Designing a minibinder against an Alistipes helix-turn-helix transcriptional regulator

The target, possibly a single domain of this regulator, had the sequence: MEQKKQRRDEELLQKIILRVKELRRLHDHQSQEELAEATGLGIAQLESGKNFPNLTTITIICKFYNITLDEFFAPLNYPPKDK

The starting binder, 68 residues long, had the sequence: MSEEERERVKNLSPIILYYVRVNPGNISEEELEDALEFVKEVYDELGASEEEFEEFVRKVREVYAENS

Backbone model:
Amino acid sequence: MEQKKQRRDEELLQKIILRVKELRRLHDHQSQEELAEATGLGIAQLESGKNFPNLTTITIICKFYNITLDEFFAPLNYPPKDK
Amino acid sequence: MSEEERERVKNLSPIILYYVRVNPGNISEEELEDALEFVKEVYDELGASEEEFEEFVRKVREVYAENS
Repeated sequence: MEQKKQRRDEELLQKIILRVKELRRLHDHQSQEELAEATGLGIAQLESGKNFPNLTTITIICKFYNITLDEFFAPLNYPPKDK
Repeated sequence: MSEEERERVKNLSPIILYYVRVNPGNISEEELEDALEFVKEVYDELGASEEEFEEFVRKVREVYAENS
């Protein structure tokens, strides 16, 4: 498949994983299972780094935590817009 | 809208464009449209105009088509 040749951005992937972990920590140390149940997403698989989350996955997490996409990405400083 | 709100709108566009540019094969047309609807909710909440959103959508679709 052509997707096998696509480079995925490992720096972005790692930052997304850390952001999801931080959001769970900020929300009463919500477990991966609790977030997965609430969103219908494979949170453990996402945080394992096995698969790059698609944009829809990110929006679902944002809607659950009642944040916007810019609020999700802002603490990551990625991509760096000021430079 | 406020200067802070305009800056947030301006920052959202590069995030979506970058995501589409780096992972085009992982984003279906349906997934792209769903994401654009979510972005529109942000634009509307922050008071951005329809014209600003339509310009953003045009750019995103162009990048998606180039990389698909």

The site on the target combined hydrophobic residues, including Leu12, Phe52, Leu55, Leu69 and Phe73, with the acidic Asp9, Asp70 and Glu71 and a loop carrying Asn77, Tyr78 and Pro79. All structures and binding effects here were computed, not measured at the bench. Each candidate was made from the best design so far, called the parent. The first parent, the starting binder, could not be placed reliably on the target.

In the first candidate, Ile15Tyr in the binder's first helix and Glu31Tyr in its second lowered predicted binding. Neither parent nor candidate had a dependable pose, so contacts could not explain the loss.

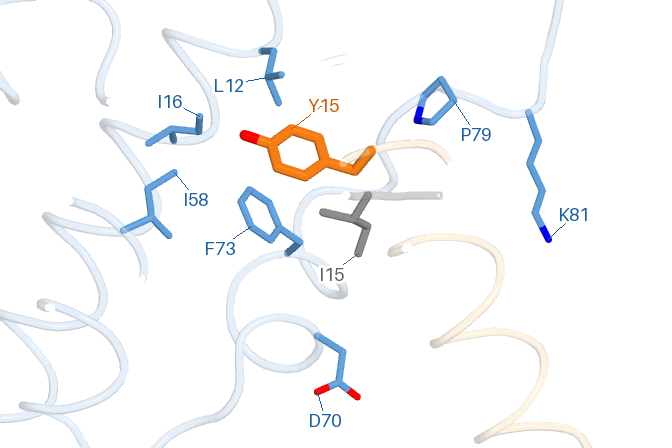
Binder Ile15Tyr near target Leu12, Phe73 and Pro79, with the old side chain gray, the new one orange and target residues blue. Throughout, dashed lines are the polar contacts of just the one model drawn; a bond that most other predictions lack is treated as absent in the text.

Ile27Leu with Asp34Glu left the binder's modelled hold tighter, and this candidate became the parent. A credible pose emerged, with Leu27, in the loop between those helices, resting against target Asn54 and Leu55, while Glu34 only grazed target Thr56. Moving the side-chain branch at position 27 may have improved the fit, but neither replacement was tested alone.

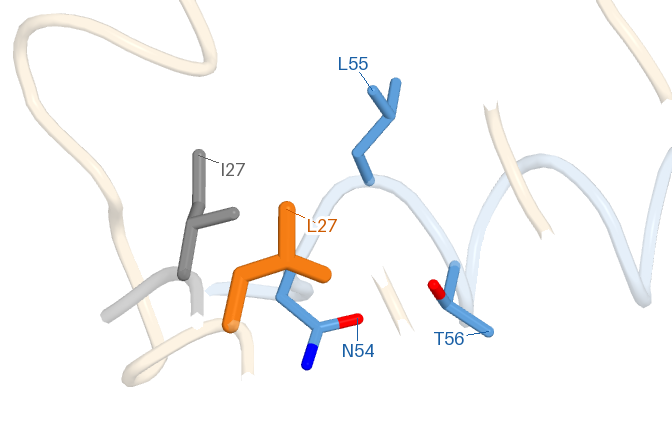
Binder Ile27Leu beside target Asn54, Leu55 and Thr56.

Predicted binding by the Leu12Thr, Tyr19Leu and Phe38Met candidate trailed the parent's. Binder Leu12 had touched target Leu69 and Asp70, and Phe38 had covered target Thr59, Cys62, Lys63 and Leu69. Tyr19 had nestled among target residues including Phe52, Leu55 and Phe73, hydrogen bonding to the Pro53 backbone. The pose became uncertain, perhaps because all three side chains shrank at once.

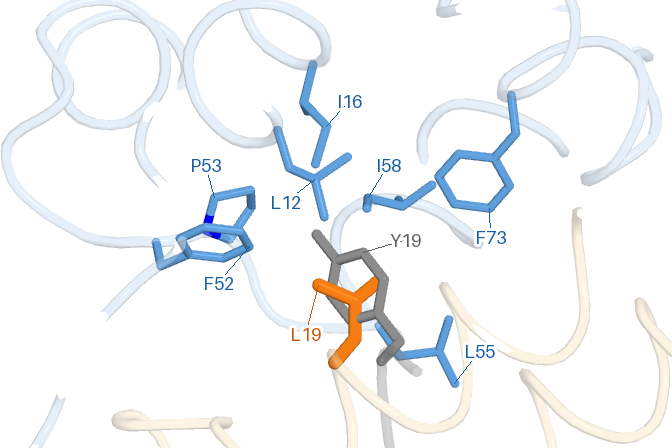
Binder Tyr19Leu among target Phe52, Pro53, Leu55 and Phe73.

Next, Val20Arg and Leu27Val lowered predicted binding sharply, leaving no reliable pose. Val20 had brushed target Leu55, which Leu27 also contacted. Arginine may have brought charge too near that hydrophobic side chain, while the shorter valine may have fallen short of it.

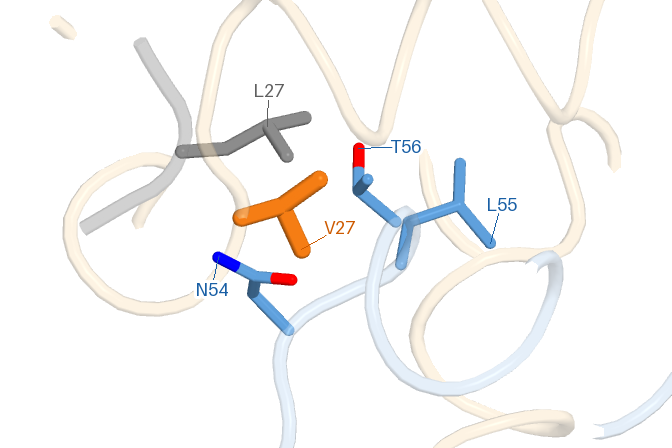
Binder Leu27Val, laid onto the parent's pose, near target Asn54, Leu55 and Thr56.

Val20Phe with Leu27Arg left the computed hold looser than the parent's. The same contacts around target Leu55 gave way to an uncertain placement. A bulky ring at 20 or a charge at 27 plausibly suited this patch less than the parent's aliphatic pair.

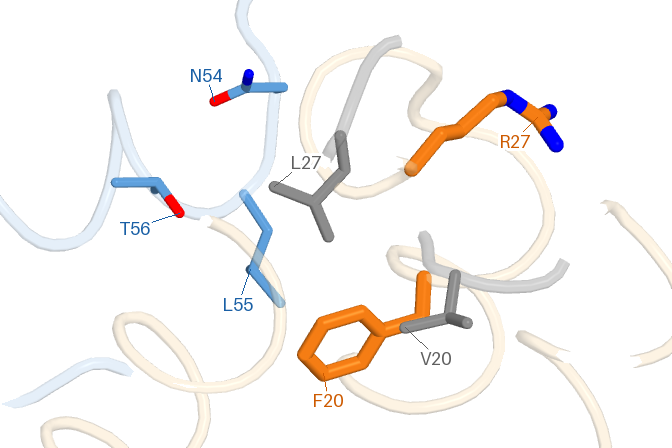
Binder Leu27Arg and Val20Phe, laid onto the parent's pose, near target Asn54, Leu55 and Thr56.

Expected binding by the Tyr19Trp and Phe38Ile candidate fell far behind the parent's. Both broadly contacting rings were replaced, and no trustworthy pose remained. Tryptophan may have been too large for the space by target Phe52 and Ile58, and isoleucine poorly shaped for the surface around target Thr59.

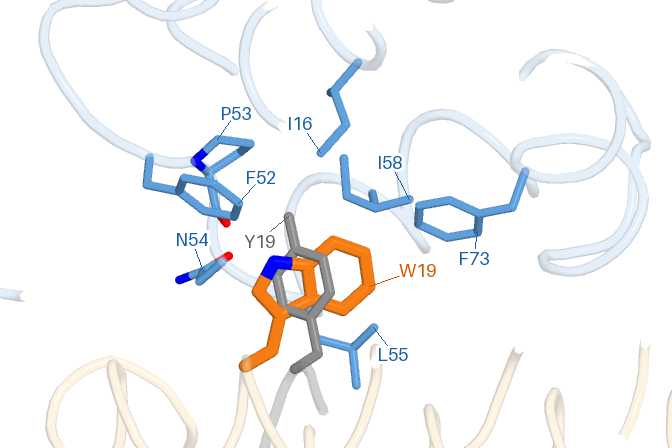
Binder Tyr19Trp among target Phe52, Leu55, Ile58 and Phe73.

Tyr19Met and Val39Phe together greatly reduced predicted binding, and the binder's placement was unresolved. Methionine could not offer tyrosine's hydroxyl to target Pro53. Val39, in the second helix, had only skimmed target Leu69, but a light contact need not mean there is room for a ring.

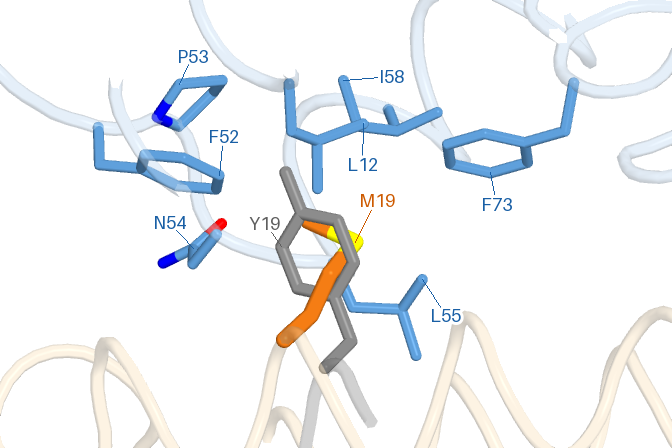
Binder Tyr19Met among target Phe52, Pro53, Leu55 and Phe73.

Leu12Arg with Leu27Arg left the modelled hold far looser, with no dependable pose. The binder's leucines had lain against target Leu69 and Leu55, respectively. Although target Asp70 offered a possible partner for Arg12, losing hydrophobic packing in both places probably outweighed any attraction.

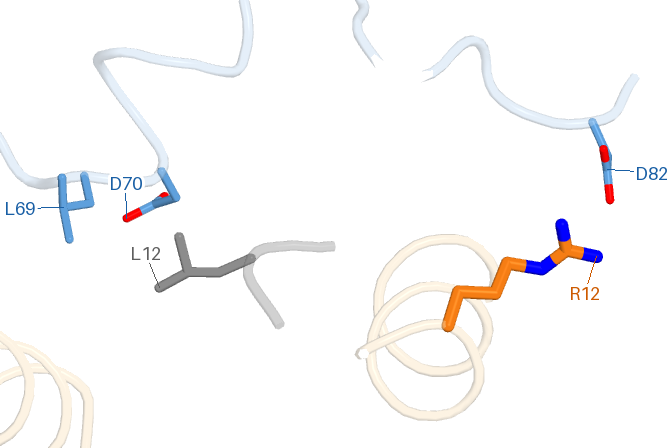
Binder Leu12Arg, laid onto the parent's pose, near target Leu69, Asp70 and Asp82.

Predicted binding by the Leu12Lys and Leu32Phe candidate trailed the parent's by a wide margin. A positive charge again replaced the leucine beside target Leu69, and the pose again became uncertain. Leu32 had scarcely met target Thr56, yet enlarging it could also have disturbed the binder's own packing.

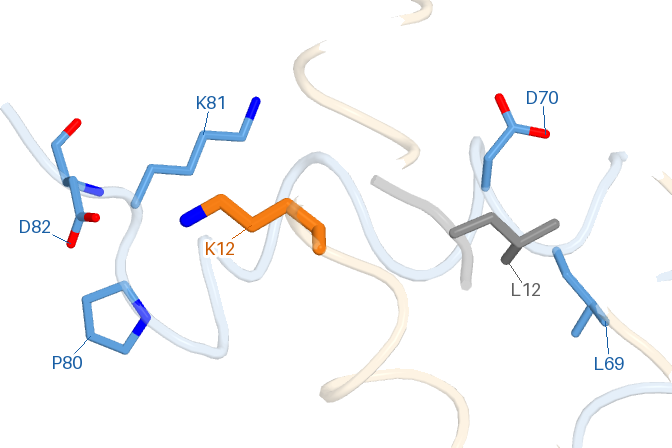
Binder Leu12Lys, laid onto the parent's pose, near target Leu69, Asp70 and Lys81.

Tyr18Arg and Pro24Ala lowered computed binding. At position 18, a hydrogen bond to target Asp9 became a salt bridge, and arginine hydrogen bonded to target Tyr78 but lost tyrosine's contact with target Leu12. Ala24 gave up proline's packing against target Phe52, although binder Asn23 now touched that ring, and a backbone hydrogen bond between binder Glu31 and target Thr56 disappeared. Losing the rigid loop proline may have cost more than the salt bridge returned.

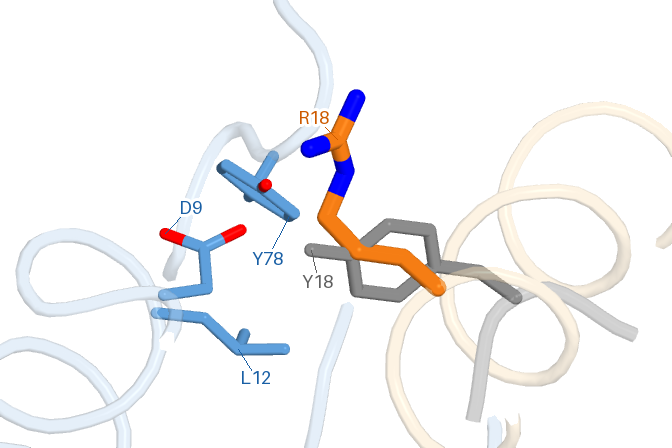
Binder Tyr18Arg beside target Asp9, Leu12 and Tyr78.

Asn11Arg, Tyr19Leu and Val22Met left the predicted hold tighter, and all three were carried forward. Asn11 had hardly reached target Lys81, whereas Arg11 hydrogen bonded to target Asn77 and the Pro79 backbone. Met22 lay against target Arg8 and Phe52, where valine had made no lasting contact. Leu19 kept target Phe52 and Leu55 but lost tyrosine's other contacts. Since Tyr19Leu had also appeared in a losing candidate, the longer reach at 11 and 22 seemed the likelier source of the gain.

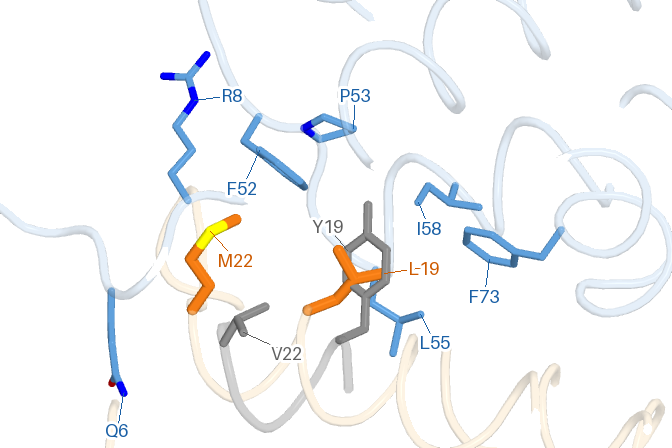
Binder Tyr19Leu and Val22Met near target Arg8, Phe52 and Leu55.

On that parent, Phe38Met and Glu45Lys raised predicted binding, and both were kept. Met38 preserved the contacts with target Thr59, Lys63 and Leu69, though not Cys62. Glu45 had merely brushed target Thr68, while Lys45 formed a salt bridge with target Glu71. Reversing the charge near an acidic surface may have helped; methionine's share was unclear, as it too had belonged to a losing combination.

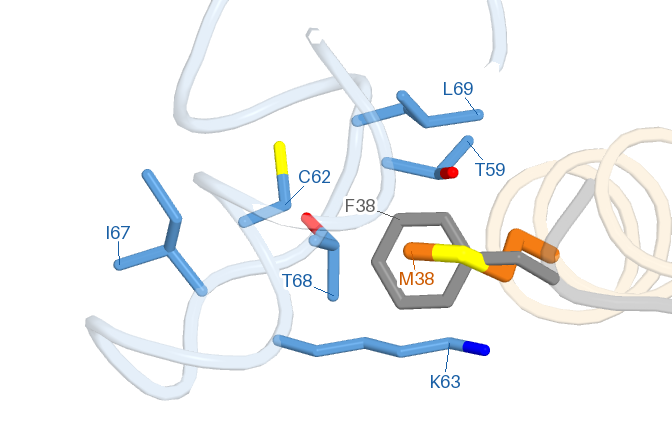
Binder Phe38Met beside target Thr59, Cys62, Lys63 and Leu69.

Ile15Leu with Leu19Ile left the modelled hold looser. Leu15 met the same target residues as isoleucine had: Leu12, Phe73 and Tyr78. Ile19 retained target Phe52 and traded Leu55 for Asn54, Ile58 and Phe73. Elsewhere, some contacts formed, but binder Arg11, Pro14 and Leu27 lost packing. The altered branching may have shifted the helix, although the contacts gave no clear explanation.

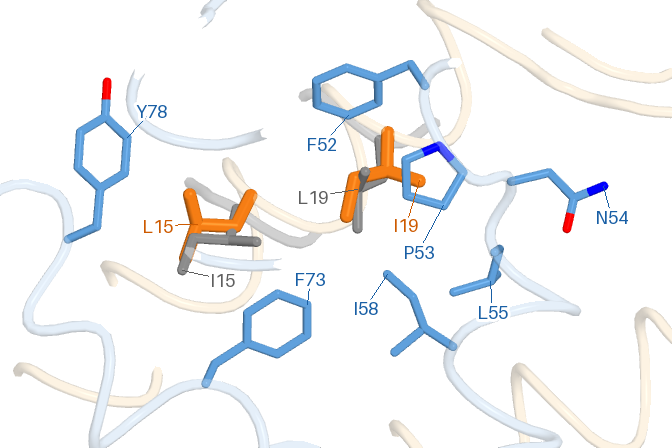
Binder Leu19Ile and Ile15Leu near target Phe52, Ile58, Phe73 and Tyr78.

Computed binding by the Pro14Leu and Tyr18Arg candidate surpassed the parent's, and it became the new parent. Leu14 kept proline's contact with target Pro79. Arg18 still lay against target Asp9 and Leu12, gave up Phe52, and exchanged a hydrogen bond to the Asp9 backbone for a salt bridge with its side chain. Binder Leu12 and Pro24 regained target Leu69 and Phe52, respectively, while the Lys45 salt bridge was lost. Tyr18Arg had fared worse alongside Pro24Ala, so its value may have depended on its neighbours, or the helix-friendly Leu14 may have supplied the gain.

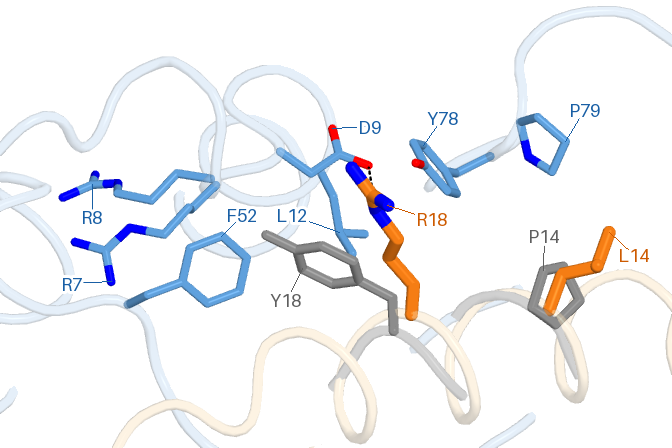
Binder Tyr18Arg and Pro14Leu near target Asp9, Leu12 and Pro79.

Ile16Phe, Asn23Ser and Val39Met lowered predicted binding. Binder Phe16 kept target Leu55 and added Leu69, which Met39 also met more fully than valine had. Ser23 touched target Asn54 and hydrogen bonded to the Leu55 backbone, where asparagine had no stable partner. However, binder Pro24 lost target Phe52, and Leu27 lost target Asn54. The new contacts may have come at the expense of the loop's fit.

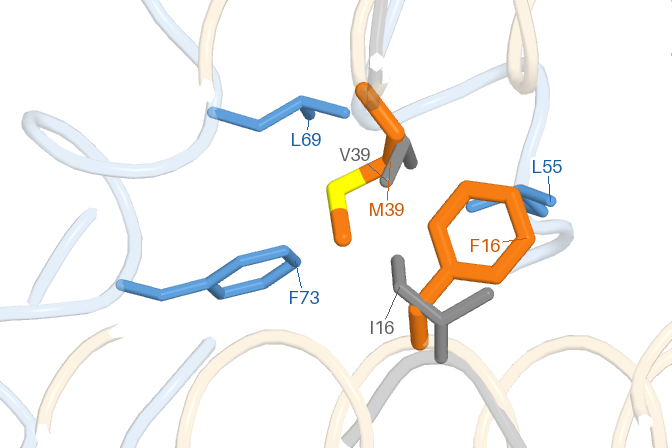
Binder Ile16Phe and Val39Met near target Leu55, Leu69 and Phe73.

Leu12Thr with Glu37Arg left the expected hold about as it was, so the parent stayed. Thr12 kept target Phe73 but lost Leu69, and position 37 made no steady contact with either side chain. Binder Arg8 gained packing against target Asp70, and Arg11 exchanged the backbone of target Pro79 for those of Ala74 and Tyr78 as hydrogen-bond partners. These adjustments perhaps offset the smaller residue at 12.

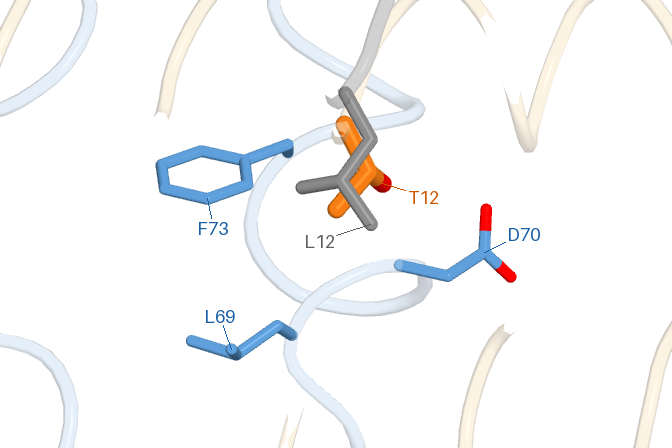
Binder Leu12Thr beside target Leu69, Asp70 and Phe73.

The best design overall was the Pro14Leu and Tyr18Arg candidate, which also inherited Asn11Arg, Tyr19Leu, Val22Met, Ile27Leu, Asp34Glu, Phe38Met and Glu45Lys. It had a confidently modelled interface and was predicted to bind far better than the start.

Its sequence was: MSEEERERVKRLSLIILRLVRMNPGNLSEEELEEALEMVKEVYDKLGASEEEFEEFVRKVREVYAENS

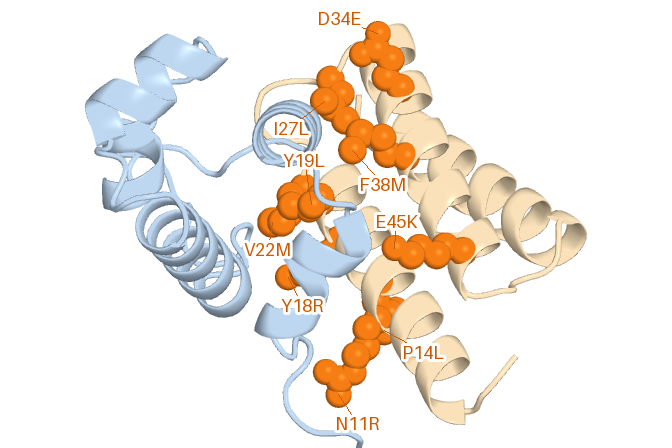
The final complex, with the target pale blue, the binder pale orange and side chains differing from the start as orange spheres.

The predictions favored a binder whose first helix carried most of the interface. Medium-sized hydrophobic side chains at binder positions 12, 15, 16 and 19, with methionine at 22, covered target Leu12, Phe52, Leu55, Leu69 and Phe73, while Leu14 met target Pro79. Arginines supplied the polar contacts: binder Arg8 paired with target Asp70, Arg18 with target Asp9, and Arg11 with the target loop at Asn77 and Pro79. In the binder's loop, the preferred Pro24 and Leu27 lay along target Phe52, Asn54 and Leu55, and in the second helix, hydrophobic Met38 spanned target Thr59, Lys63 and Leu69.

Because replacements always came in groups, the cautions were inferences. The predictions disfavored candidates with positive charge at binder positions 12, 20 or 27, new aromatic rings at 15, 16, 20, 32 or 39, tryptophan at 19, or smaller side chains at 24 and 27.